Interviewer: The target is bacterial phenylacetate--CoA ligase: MFVDPEQIAEISRKHPGLGRLRLVVDWVNQADVMTLKVEAPQPSPDLEKAMTDTIRTVCKVGGKVEFASVGALPNDGKVIDDVRKYT

The starting nanobody, numbered sequentially along its chain, is: QVQLVESGGGLVQAGDSLRLSCAASGRTSYLSGTAWFRQAPGKEREFVAAIDLSDGSTYYADSVRGRFTISKDNAKNTVNLRMNSLKSEDTAIYYCAAALDVGRIDLTVEEEYYYWGQGTQVTVSS

Predicted structure:
């Protein structure tokens, strides 16, 4: 699976007014699992669904959305956080 | 993909002015900010100045505030650093860097910058 930081920037532009985005890529039950962590001032089920659809459109793969409070994600340069362990 | 190319470095005397330029090419529409960092021999790379590409806000390290001015030229897709009243302490390799717009970003933090140029040498003799 290949995801590009510019694709995360594209998602951010399609959903203005949010805080920081971070894509976490994990390996669970023999499959890649993608979770987009999103700092949102006003999280909602409608926003979650819209962003889930945007992930599929932009990245061509499925993923989950998890909301966090604004400021919860560190300013550490991680746009894509690949935490996969294949063993 | 974004490529950044610095120009305008050189050897000057203390008190002189110098203008650095950073030309960006490629998929630049998703950038949120451009900054200059510098690294003197034997020292860690440090923040110099940044500009927010969306609203034009500027940020400066305390050591250069009032002497350096960062600006953007949208027509040429360049970001410039005008350096006045140069001191020997300003001697360093100057790097242009660009951050992706992934929401809330601290433009003064080196780790936020995904794209980097090769650097241009500025040498200030006393």

Designer: Every structure and binding outcome here comes from computation rather than experiment.

Interviewer: Categorise the first step, L100F with V109D in the binder's CDR3: affinity-enhancing, affinity-reducing or affinity-neutral.

Designer: Strongly affinity-reducing, by prediction. Binder L100 rests against the target helix at P5, E6 and A9, while V109 only grazes target N75. With a larger ring at one position and a new charge at the other, the binder cannot be placed reliably, and either substitution could be responsible.

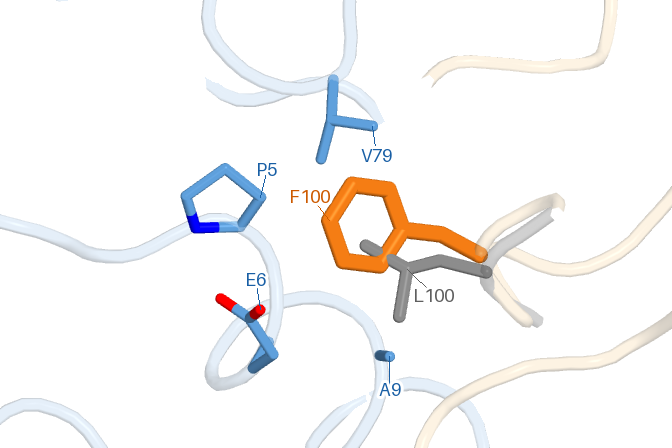
L100F beside target P5, E6, A9 and V79, with the old side chain gray, the new one orange and target residues blue. In every panel, a dashed line is a polar contact in that particular model; the text follows the consensus of the predictions, so the two can differ.

Interviewer: Rate L100G alone as a modification to binding.

Designer: Very harmful, the prediction says. No dependable bound arrangement emerges. Glycine removes the side chain covering target P5, E6 and A9, and may also loosen the loop.

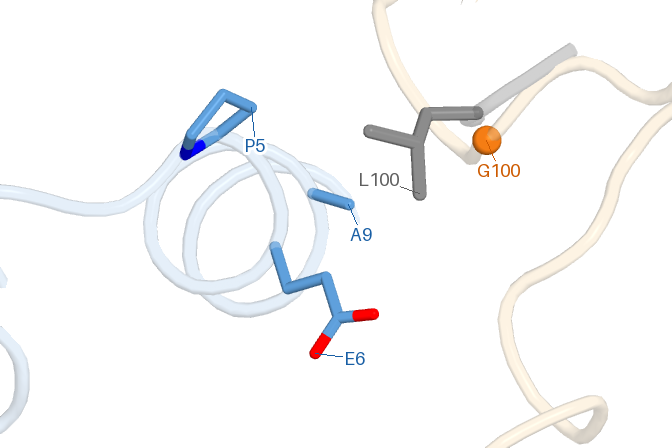
L100G laid onto the parent's pose, beside target P5, E6 and A9.

Interviewer: Is Y30N in CDR1, with R104H in CDR3, likely to hurt the interaction?

Designer: Yes, it is predicted to hurt. Binder R104 lies against target G19, R20 and G71, forms a salt bridge with E39, and hydrogen-bonds to R20, N75 and the L73 backbone. Histidine merely brushes that site. Binder N30 keeps target A9 and hydrogen-bonds to R13, but loses tyrosine's packing against E10 and R13. Both losses may contribute.

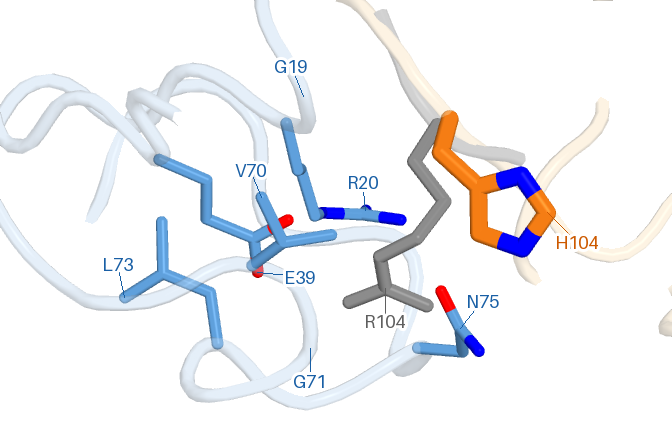
R104H among target G19, R20, E39, L73 and N75.

Interviewer: How would you categorise V102N, in CDR3?

Designer: As sharply reducing predicted affinity. Binder V102 nestles against target I8, A9 and V79 while pairing its backbone with L21. Asparagine yields no trustworthy complex, plausibly because a polar amide suits this nonpolar patch poorly.

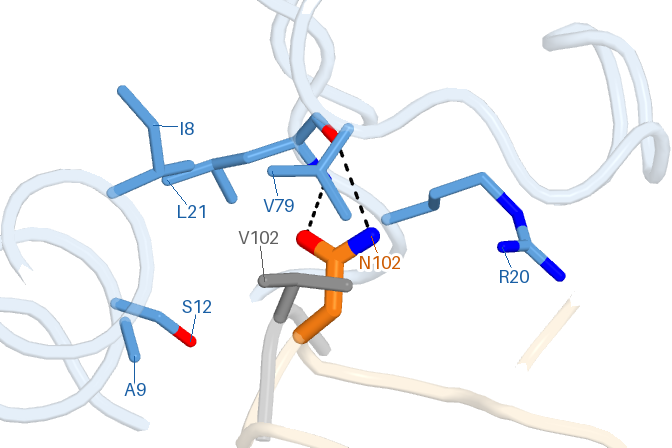
V102N near target I8, A9, L21 and V79.

Interviewer: Rate S29R, in CDR1, together with R104L.

Designer: Very harmful to modelled binding, with no reliable placement. Leucine cannot reproduce the polar contacts of binder R104's side chain, and S29R adds positive charge near target R13. Their effects cannot be separated here.

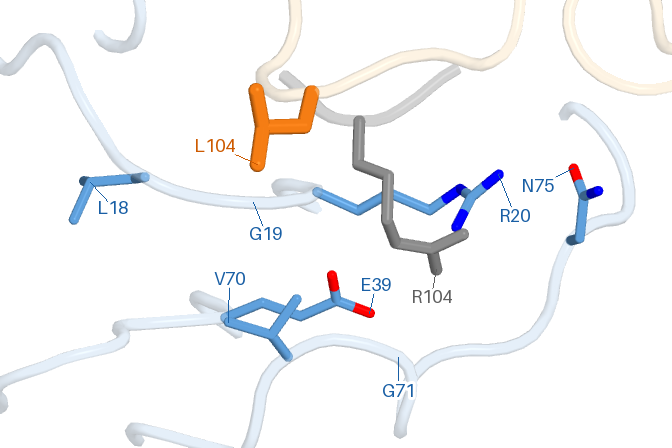
R104L near target G19, R20, E39 and N75.

Interviewer: Would S29E, with I105V in CDR3, hurt?

Designer: No, it is expected to help, and this pair becomes the parent for the next step. Binder E29 keeps the backbone hydrogen bond to target R13, and V105 grazes target N75 as well as R20. A negative charge near R13 might be favorable, but the contacts don't explain the gain: the salt bridge from binder R27 to target E6 even disappears. Neither substitution earns the credit alone.

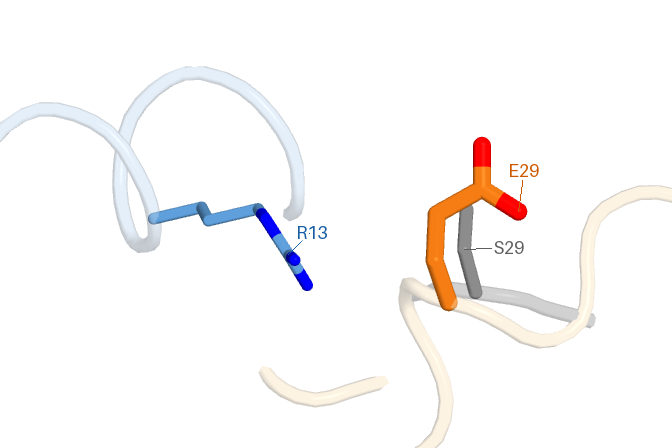
S29E beside target R13.

Interviewer: Which category does V109I fall into?

Designer: About affinity-neutral, as computed. Both side chains only skim target N75, so the extra carbon seems to add little. The parent keeps valine.

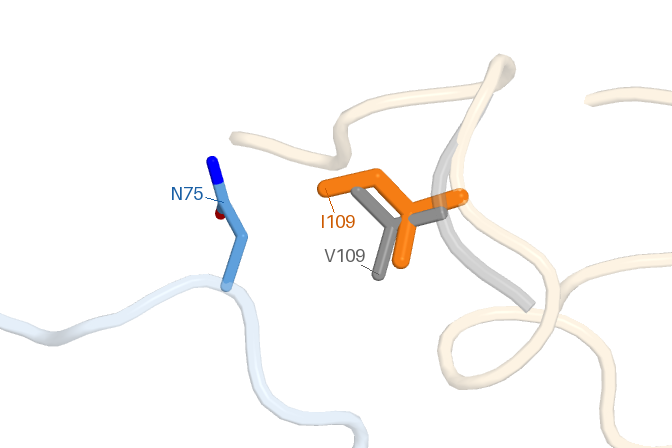
V109I beside target N75.

Interviewer: How do you rate R104P?

Designer: Very harmful, in prediction. Of arginine's whole network, only packing against target G19 remains. Proline has neither a charged tip nor a backbone NH to donate, and it may distort the loop, since binder L100, D106 and E111 also lose contacts.

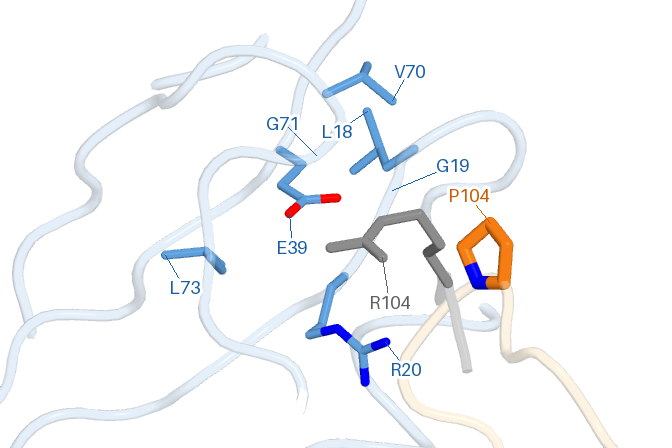
R104P near target G19, R20, E39 and L73.

Interviewer: Is R104E likely to weaken the interaction?

Designer: Yes, predicted binding falls steeply. Glutamate makes only glancing contact with target L18, G19 and R20, and the salt bridge and hydrogen bonds are gone. Target E39 probably disfavors another acid, so a long polar side chain is not enough.

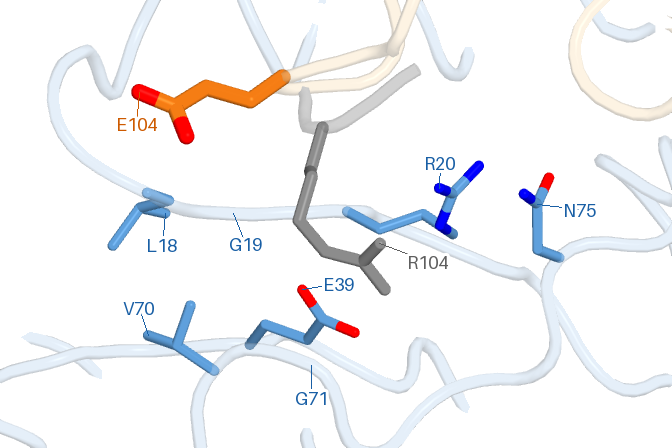
R104E near target L18, G19, R20 and E39.

Interviewer: Categorise V105K.

Designer: Strongly affinity-reducing in the model. Valine only brushes target R20 and N75, and lysine finds no steady partner. Next door, binder R104 loses target G71 and N75 and sits close to the like-charged R20. Position 105 may therefore matter by helping to position its neighbor.

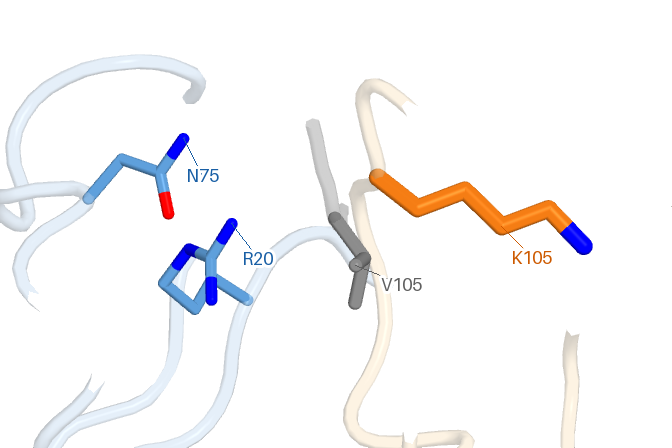
V105K beside target R20 and N75.

Interviewer: And your rating for V105S?

Designer: Very harmful to computed binding. Serine still grazes target R20, but binder L100 loses target A9, and binder D106 loses target N75. Since a small neutral residue also fares badly, I infer that the loop needs a nonpolar side chain here for its shape.

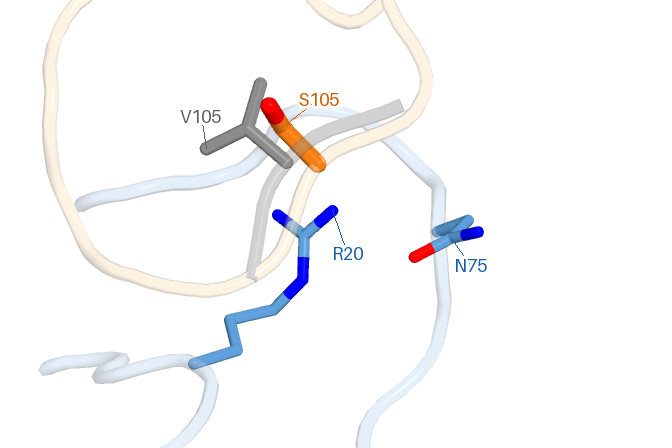
V105S beside target R20 and N75.

Interviewer: Does R104G hurt?

Designer: Yes, it is expected to, though less than proline or glutamate. Glycine keeps the backbone hydrogen bond to target R20 while losing everything arginine's side chain supplied. That surviving bond, and a new backbone bond between binder E111 and target G77, may cushion the loss.

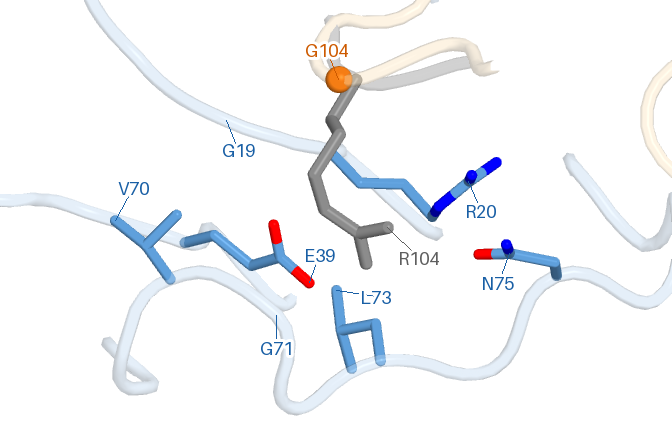
R104G among target R20, E39, L73 and N75.

Interviewer: Is V102T affinity-enhancing, reducing or neutral?

Designer: Affinity-reducing, by prediction. Threonine has nearly valine's shape and keeps the packing against target I8, A9 and V79, along with the L21 backbone bond. The cost may come from burying a hydroxyl in nonpolar surroundings. Binder R104 also moves close to the positive charge of target R20.

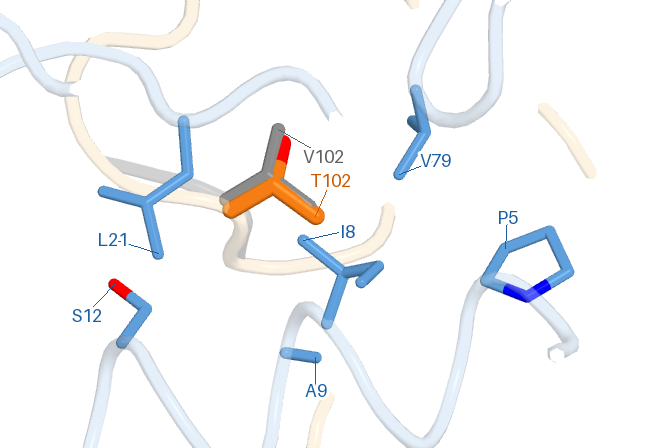
V102T near target I8, A9, L21 and V79.

Interviewer: Rate E111Y, in CDR3.

Designer: Beneficial, the prediction says, and it joins the parent. Glutamate rested only on target D76, whereas tyrosine spreads across N75, D76 and G77 and hydrogen-bonds to the N75 backbone. Broader coverage of this loop, with one less acid beside D76, probably outweighs binder D106 and E112 losing their packing against N75.

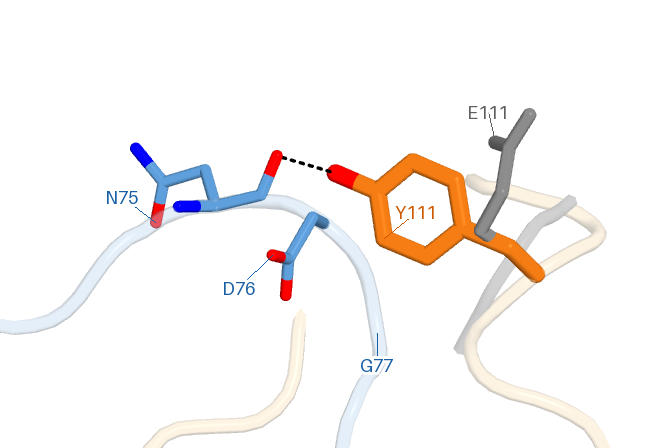
E111Y beside target N75, D76 and G77.

Interviewer: Would E29R with R104L hurt this parent?

Designer: Yes, severely, according to the model, which finds no convincing complex. Leucine cannot form the salt bridge to target E39, and the charge near target R13 turns positive. Again the blame can't be divided, but binder Y111 does not rescue the combination.

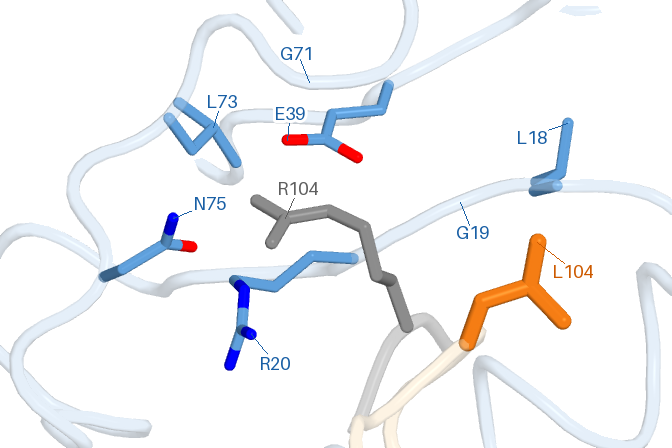
R104L near target R20, E39, L73 and N75.

Interviewer: Categorise Y30L.

Designer: Affinity-enhancing, as modelled, and it is carried forward. Leucine keeps the packing against target A9 and E10 but gives up R13. Binder E29 now lies against target R13, and binder R27 forms a salt bridge with target E10. The smaller nonpolar side chain may let CDR1 settle better along the helix.

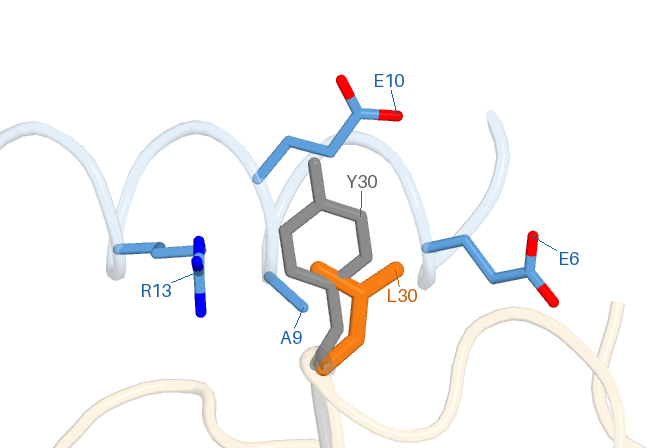
Y30L beside target E6, A9, E10 and R13.

Interviewer: How does V102S rate?

Designer: Very harmful to predicted binding. Serine retains the backbone bond to target L21 and touches V79, but loses I8, A9 and R20. Binder R104 also loses its hydrogen bonds to target L73 and N75. Taken with threonine and asparagine, this suggests that both branched shape and nonpolar character matter.

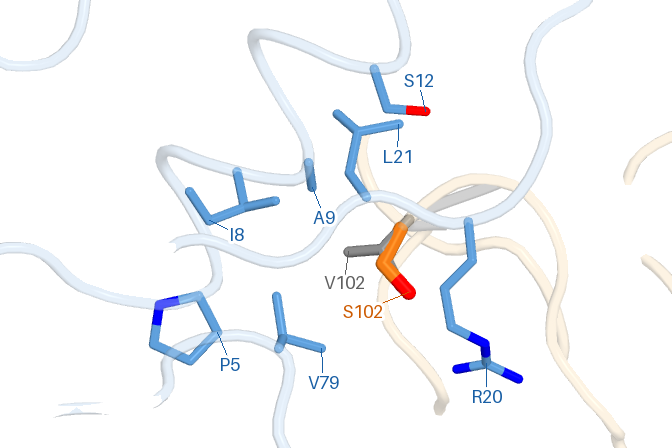
V102S near target I8, A9, R20, L21 and V79.

Interviewer: Is D101S with R104A, both in CDR3, likely to hurt?

Designer: Yes, a large loss is predicted. Binder S101 keeps aspartate's backbone hydrogen bond to target S12, whereas A104 only skims target L18, G19 and R20. The contacts point toward the missing arginine, although this step doesn't isolate it.

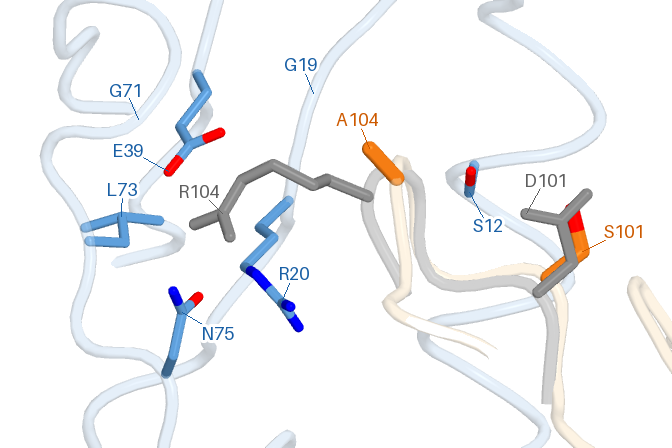
R104A and D101S near target S12, G19, R20 and E39.

Interviewer: Which design comes out best overall?

Designer: The one carrying S29E, Y30L, I105V and E111Y. It is predicted to bind far better than the start, with a confidently modelled interface.

Its sequence is: QVQLVESGGGLVQAGDSLRLSCAASGRTELLSGTAWFRQAPGKEREFVAAIDLSDGSTYYADSVRGRFTISKDNAKNTVNLRMNSLKSEDTAIYYCAAALDVGRVDLTVEYEYYYWGQGTQVTVSS

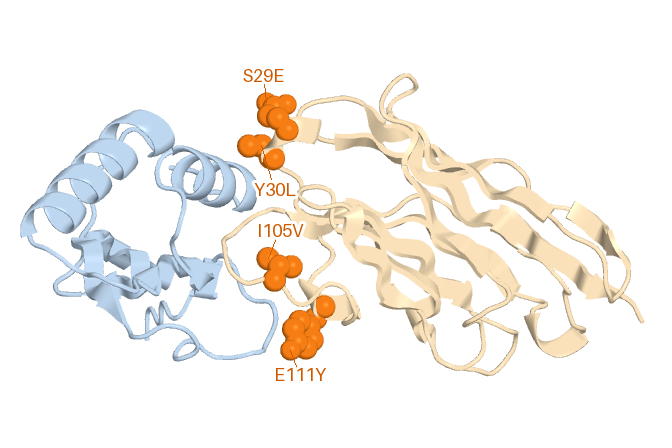
The final complex, with the target pale blue, the binder pale orange and side chains that differ from the start as orange spheres.

Interviewer: What does this target want from a binder?

Designer: The predictions favor an interface carried by CDR3. Leucine at binder position 100 covers target P5, E6 and A9. Valine at 102 fits target I8, A9 and V79 while its backbone pairs with L21. Arginine at 104 reaches target E39, L73 and N75, and every variant lacking it fares worse.

Around that core, they favor tyrosine at binder 111 across the target's N75 to G77 loop, and leucine at binder 30 against target A9 and E10. Glutamate at 29 and valine at 105 are supported as a pair. They argue against glycine at 100, polar side chains at 102 or 105, and replacing the arginine at 104.